The starting design is an antibody Fv modelled against acylphosphatase, with CDR-H2 lying across a target helix and its neighboring loops and CDR-H3 reaching a basic patch.

Target: MSDRPCRRFRVTGRVQGVWFRASTRREAERLGLSGRAVNLADGSVEVVAAGPQAALDALAAWLRRGPPMARVESVDAEDHPDPGMQGFETG

Starting design: VH: EVQLVQSGAEVKKPGASVKVSCKASGYTIISGQMHWVRQAPGQGLEWIGGILPEPDLTKYRQKFQGRVTMTADTSTSTVYMELSSLRSEDTAVYYCARQITVEVRGKDLLAIDVWGQGTLVTVSS VL: DVQVTQSPSSLSASVGDRVTITCRSSQSLLMADGSNVLSWYLHKPGKAPQLLIYWASNRASGVPDRFSGSGSGTDFTLTISSLQPEDFATYYCMQSLNEPLTFGQGTKVEIK

This is the structural model for those sequences.
Amino acid sequence: MSDRPCRRFRVTGRVQGVWFRASTRREAERLGLSGRAVNLADGSVEVVAAGPQAALDALAAWLRRGPPMARVESVDAEDHPDPGMQGFETG
Amino acid sequence: EVQLVQSGAEVKKPGASVKVSCKASGYTIISGQMHWVRQAPGQGLEWIGGILPEPDLTKYRQKFQGRVTMTADTSTSTVYMELSSLRSEDTAVYYCARQITVEVRGKDLLAIDVWGQGTLVTVSS
Amino acid sequence: DVQVTQSPSSLSASVGDRVTITCRSSQSLLMADGSNVLSWYLHKPGKAPQLLIYWASNRASGVPDRFSGSGSGTDFTLTISSLQPEDFATYYCMQSLNEPLTFGQGTKVEIK
């Protein structure tokens, strides 16, 4: 595995059906982060992002707002092993 | 009053492109998604794609990938759809439609509620 | 892609009749919060589609009480309790949980 900083975020609220994953991908790409955003069965979105700590902090702040039609209730973050992705995927 | 006003009808030859405009008033287009839907003669409604003007995201139905481009000009409150490499089966009425949040009993729901008047695009040789 | 299929494709009815149209989705449209992301539209030739019902059961502003929606998961129903002359049109269901957004094939309601 790569040794880049990597975090897993669990984002709750009205975050599915509002283009949350696609908006996260765009923001992550703007920040130079690799990873993925995936809808979970419980209605939350999982975001795994790898890259510089400052970019991860910026993504964390953005996730608390989300795209215009989202209503984010919480963003829980934890350290995560870097899966080695070179782009940002949605699932 | 929220309104979506589309550009006028177009007649095109196969292989050309068409760019349809959708000018919004009464709300801000950055507040949600704008969708494009068409109806060919004798057919049902077909979603083409959509745009979220900020952060400038588009999603297109697979069959239109590579032929459609959607853009927004927030300074004029206008969304555009350009369809290239036109074929006779692209003859249709094209609609823009907004998606917004609607509060119902303290819960925010999403609705595609206001539609433009439609733009007839005719593709004939 | 999520497919939505309407039944019937057409029907004939008289003013005052109760009309029921069904919509079946190839995947559940039920979200974790209990909401179902299925909407109903009325469409007349030469007019823009008109939203009737959004998220299975919510009547859009200005839509008469005779229109109601019900259902959950994969099976949904639009009911017109007493058909009026202005209700002769084509009706579409649409799912908006997942892109591409998909419409049913339409149900044409004609005067008997």

Numbering is sequential along each chain. Heavy-chain Q33, L52, L57 and K59 surround target W19, to which light-chain E99 hydrogen-bonds. Heavy-chain Q99 and L110 rest against target M69, heavy-chain D108 forms salt bridges with target R14 and R71, and light-chain A32 touches target D42. All structures and binding effects here are computed estimates that await experimental confirmation. Each mutant is built on and compared with the reference, the best design so far.

Mutant 1 combines heavy-chain L57P (CDR-H2) and D108T (CDR-H3), and the predicted direction of binding is downward. In the reference, the leucine covers target W19, A22, S23 and R26, while the aspartate pairs with target R14 and R71. The mutant cannot be placed reliably, so lost nonpolar surface and lost charge are only possible causes.

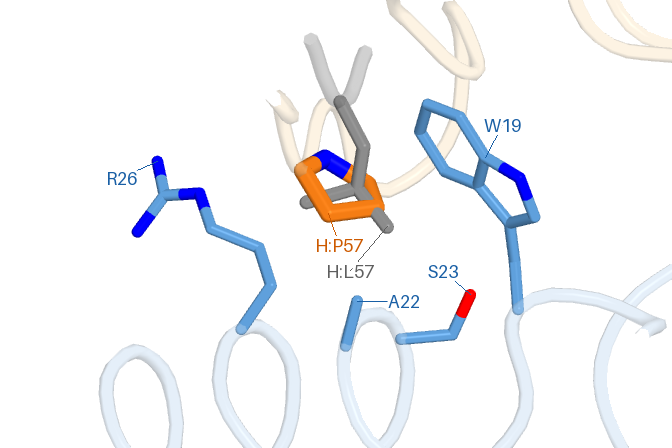
Heavy-chain L57P, with the old side chain in gray, the new one in orange, and target W19, A22, S23 and R26 in blue. The close-ups each come from a single predicted structure, whose polar contacts are dashed; the description keeps to bonds found in a majority of the models.

Mutant 2 modifies the binder through heavy-chain Q33S (CDR-H1) and E54Y (CDR-H2), and its predicted affinity rises sharply. Serine stays against target W19 but gives up glutamine's hydrogen bond to it and the contact with target M69. Tyrosine lies against target P68, which glutamate only grazes. Heavy-chain L110 gains target V18, and light-chain D33 and W55 engage target R14, although some packing elsewhere is lost. The interface may settle more favorably, but neither mutation can be credited alone. This mutant becomes the reference.

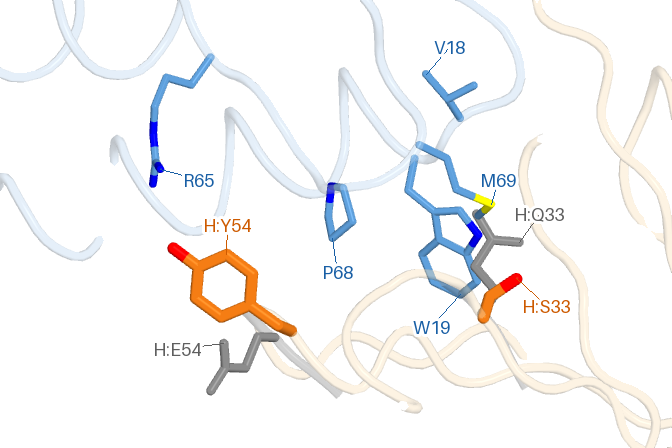
Heavy-chain Q33S and E54Y with target W19, P68 and M69.

For mutant 3, heavy-chain P55W (CDR-H2) with K107Q and D108E (CDR-H3), the computed outcome is strongly negative for binding. Tryptophan leans on target R26 but loses proline's contact with target S23 and its backbone hydrogen bond to R26. Glutamine removes a positive charge near target R14, and glutamate preserves the salt bridge to target R71. Disturbance of CDR-H2 is therefore a plausible, though unisolated, cause.

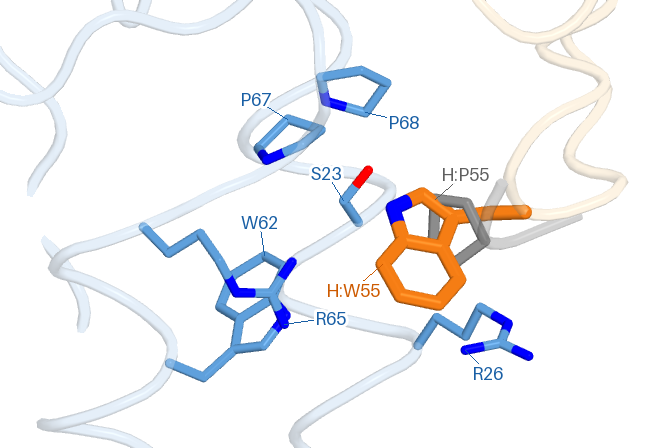
Heavy-chain P55W with target S23, R26, W62 and P67.

Mutant 4 carries heavy-chain K59W in CDR-H2, and predicted binding moves steeply downward. The lysine flanks target W19, and a rigid indole may not fit where that flexible chain does. No dependable model of the complex is available to check this.

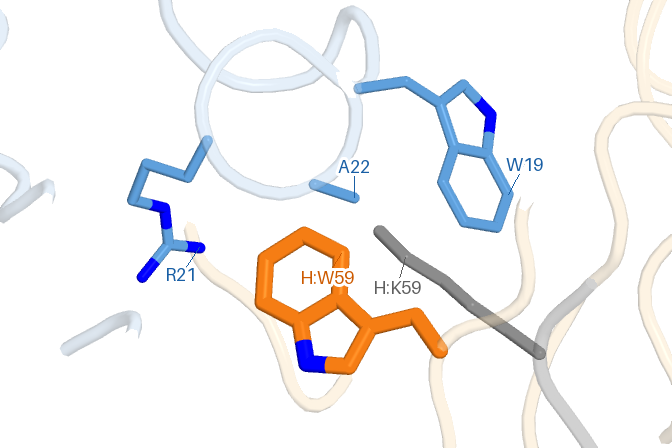
Heavy-chain K59W with target W19, R21 and A22.

Mutant 5 alters CDR-H3 through heavy-chain L110Y, and its expected affinity falls sharply. Tyrosine retains leucine's contacts with target V18 and M69 and adds target R14 and G17. These contacts do not explain the loss, although crowding or burial of the hydroxyl might.

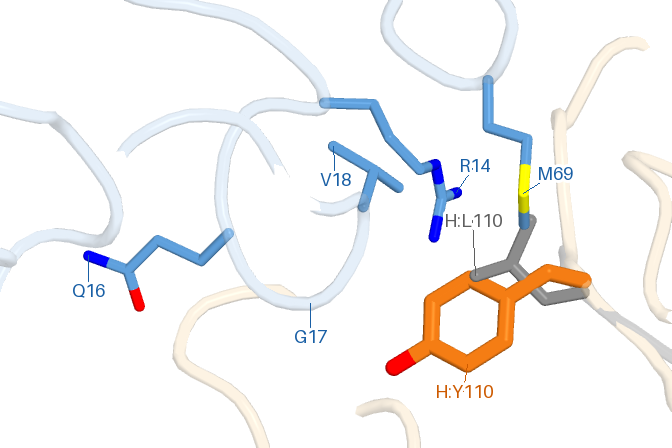
Heavy-chain L110Y with target R14, G17, V18 and M69.

Computed against the reference, mutant 6, heavy-chain I51R and L52Y (CDR-H2) with I100M (CDR-H3), is strongly negative for binding. The leucine sits against target W19, whereas the isoleucines only brush target W19 and M69, respectively. Added bulk and charge near the tryptophan may be responsible, but the mutant's placement is uncertain.

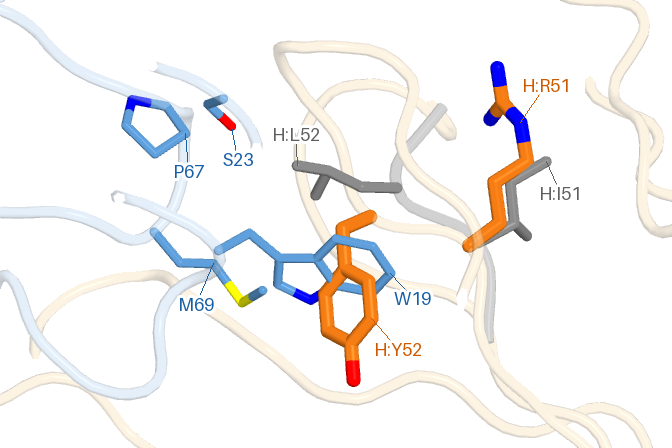
Heavy-chain L52Y and I51R, laid onto the reference pose, with target W19, S23, P67 and M69.

Mutant 7 joins heavy-chain K107G and L110M to light-chain S35T (CDR-L1), and the predicted direction of binding is steeply downward. Methionine keeps leucine's partners, target V18 and M69, while glycine and threonine, both replacing residues near target R14, make no lasting contact. Heavy-chain D108 loses its packing against target R71, and light-chain A32 leaves target D42. Glycine may loosen CDR-H3, but its effect is not separable.

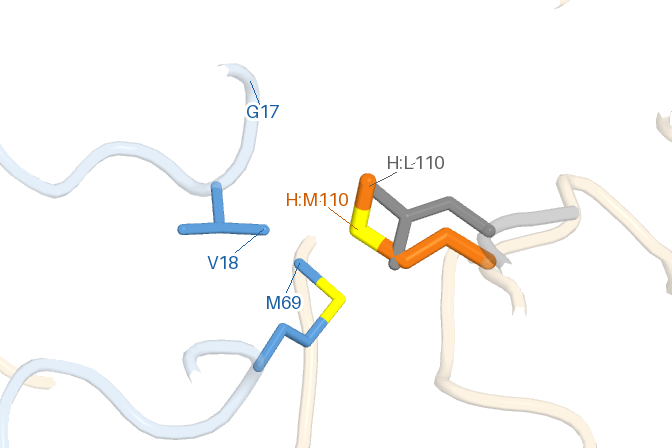
Heavy-chain L110M with target G17, V18 and M69.

Mutant 8 modifies the binder through heavy-chain I30T (CDR-H1), Y54E and P55Y, and its predicted affinity rises. The new tyrosine keeps proline's contact with target S23 and backbone hydrogen bond to target R26. It also packs against target R26, W62 and P67 and hydrogen-bonds to W62. The restored glutamate holds the contact with target P68, which threonine, like isoleucine, only skims. Heavy-chain Y55 is the likeliest contributor, though it is not tested alone. All three mutations enter the reference.

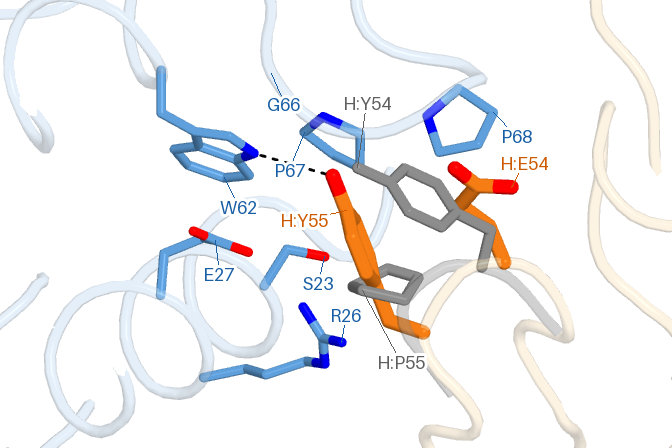
Heavy-chain P55Y and Y54E with target S23, R26, W62, P67 and P68.

For mutant 9, heavy-chain L57P alone, the computed outcome is strongly negative for binding. Proline still touches target W19 and A22 but no longer reaches S23 and R26, and heavy-chain Y55 also loses its packing against that pair. The shorter, constrained residue appears to weaken the seating of CDR-H2 on the helix.

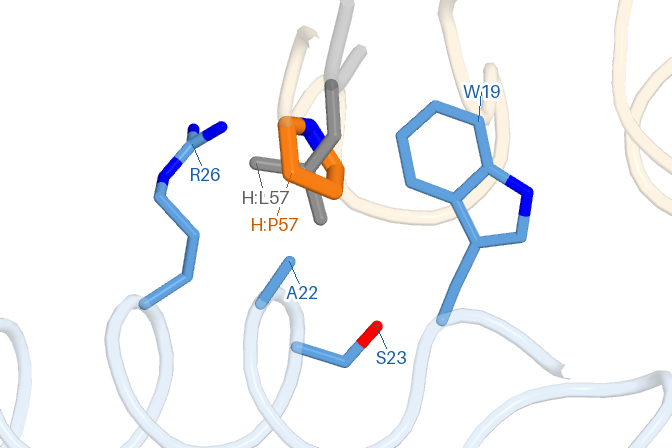
Heavy-chain L57P with target W19, A22, S23 and R26.

Mutant 10 combines heavy-chain S31K (CDR-H1) and L110F with light-chain M31F (CDR-L1), and predicted binding moves downward. Lysine, like serine, stays at the fringe of target P68 and M69. Heavy-chain F110 keeps target V18 but trades M69 for G17. Light-chain F31 turns a glancing contact with target R14 into packing against R14 and Q16, while light-chain A32 loses target D42. The rings may displace useful contacts as they make new ones.

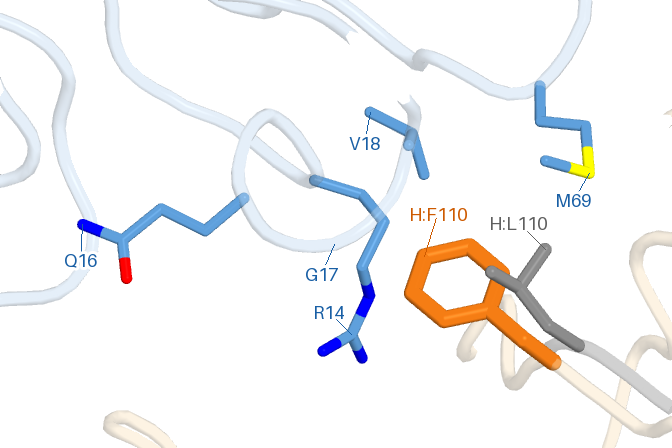
Heavy-chain L110F with target G17, V18 and M69.

Mutant 11 changes the binder through heavy-chain Q99F and D108Q (CDR-H3) and light-chain A32H (CDR-L1), and its modelled affinity falls sharply. Phenylalanine loses a marginal contact with target M69, while histidine adds target G43 to D42. Heavy-chain Q108 hydrogen-bonds to the target Q16 backbone, giving up the backbone hydrogen bond to target R14 and the salt bridge to R71. Heavy-chain L110 leaves target V18 and M69, and light-chain D33 loses its salt bridge to target R14, suggesting a wider shift around CDR-H3.

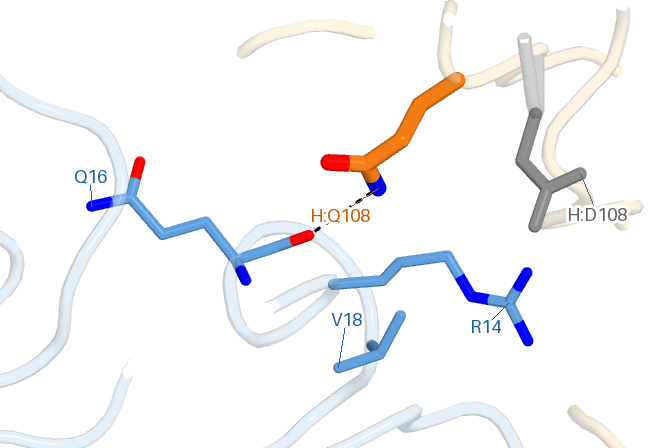
Heavy-chain D108Q, with the reference laid onto the mutant pose, beside target R14, Q16 and V18.

Computed against the reference, mutant 12, heavy-chain L52N with L57Y, is strongly negative for binding. Both leucines supply nonpolar surface to target W19, which a polar amide and a larger ring may match poorly. No reliable bound arrangement emerges to show the new contacts.

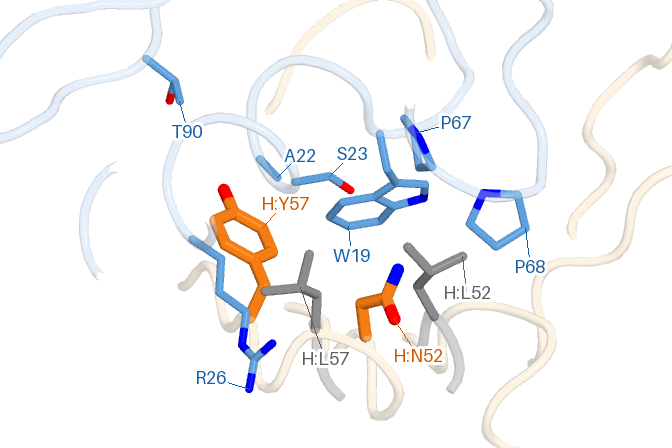
Heavy-chain L57Y and L52N with target W19, A22, S23 and R26.

Mutant 13 carries heavy-chain D108A, and the predicted direction of binding is upward. Alanine forfeits the salt bridge to target R71 but keeps the backbone hydrogen bond to target R14 and nestles against both arginines. Heavy-chain T101 gains packing against target R71, and heavy-chain Q99 replaces L110 against target M69. The carboxylate may cost more to strip of water than its ion pair repays. This mutant becomes the reference.

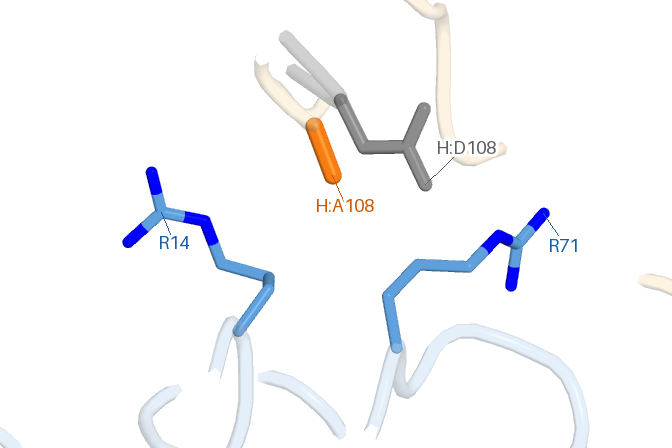
Heavy-chain D108A with target R14 and R71.

Mutant 14 modifies the binder through heavy-chain G50Y and L52V (CDR-H2) and light-chain A32Y, and its expected affinity falls sharply. In the reference, glycine lies just beside target W19, leucine spans target W19 and P68, and alanine meets target D42. Tyrosines may overfill the small sites and valine may fall short, but the complex is too uncertain to tell.

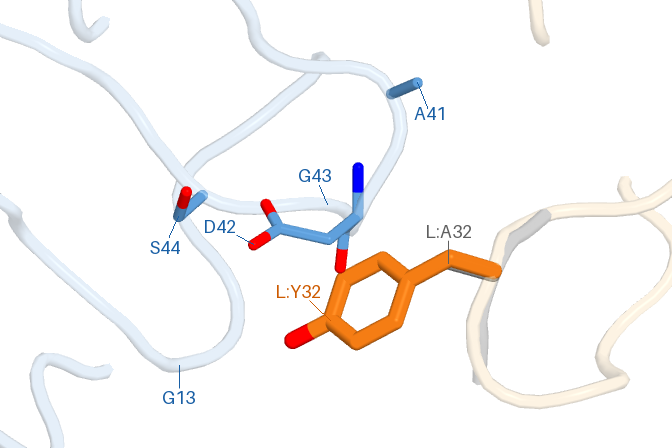
Light-chain A32Y, laid onto the reference pose, with target A41, D42 and G43.

For mutant 15, heavy-chain A108T with light-chain W55E (CDR-L2), the computed outcome is negative for binding. Threonine adds a hydrogen bond to target R71 and glutamate forms a salt bridge with target R14, but both positions stop packing against R14. Heavy-chain T101 also loses its hydrogen bond to the target M69 backbone. The new polar contacts apparently do not compensate.

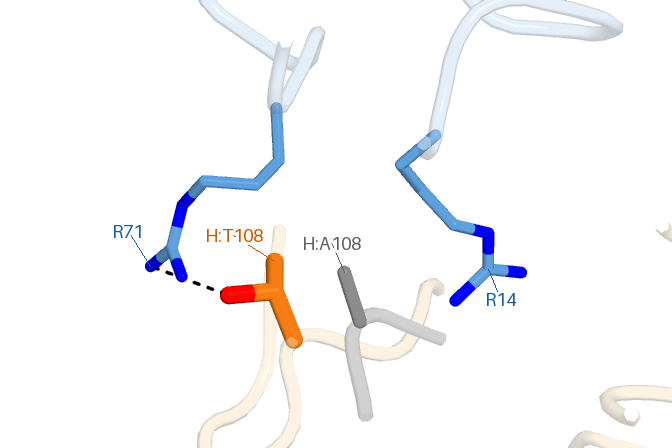
Heavy-chain A108T with target R14 and R71.

The best design overall is mutant 13, which differs from the start by heavy-chain I30T, Q33S, P55Y and D108A. It is predicted to bind far better than the start, and its interface is modelled with confidence.

Final design: VH: EVQLVQSGAEVKKPGASVKVSCKASGYTITSGSMHWVRQAPGQGLEWIGGILPEYDLTKYRQKFQGRVTMTADTSTSTVYMELSSLRSEDTAVYYCARQITVEVRGKALLAIDVWGQGTLVTVSS VL: DVQVTQSPSSLSASVGDRVTITCRSSQSLLMADGSNVLSWYLHKPGKAPQLLIYWASNRASGVPDRFSGSGSGTDFTLTISSLQPEDFATYYCMQSLNEPLTFGQGTKVEIK

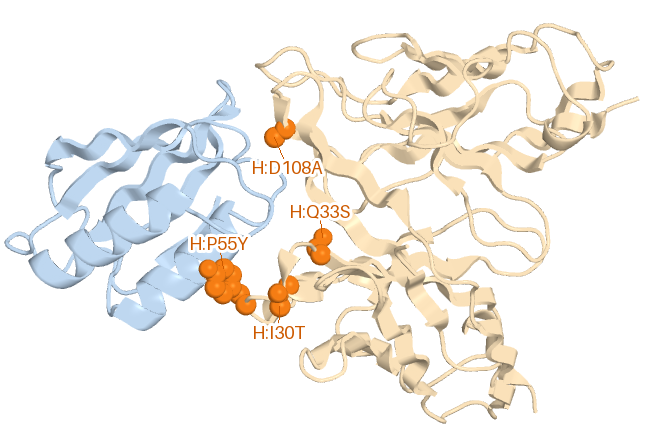
The whole final complex, with the target in pale blue, the binder in pale orange and side chains that differ from the start as orange spheres.

The predictions favor a close enclosure of target W19, with a small serine at heavy-chain 33, leucines at 52 and 57, and lysine at 59. Tyrosine at heavy-chain 55 extends the interface from target S23 and R26 to W62 and P67, which tryptophan does not reproduce. Support for the serine and tyrosine comes only from combined mutations.

Around target R14 and R71, the predictions favor alanine at heavy-chain 108, with its backbone hydrogen bond intact, and tryptophan at light-chain 55. Light-chain D33 and heavy-chain E103 supply the respective counter-charges, and leucine at heavy-chain 110 suits target V18. Single mutations argue against proline at heavy-chain 57, tryptophan at 59 and tyrosine at 110. Combined mutations caution, less directly, against enlarging heavy-chain G50, A108 or light-chain A32 and against replacing heavy-chain L52. On this target, added bulk or an extra salt bridge does not by itself predict tighter binding.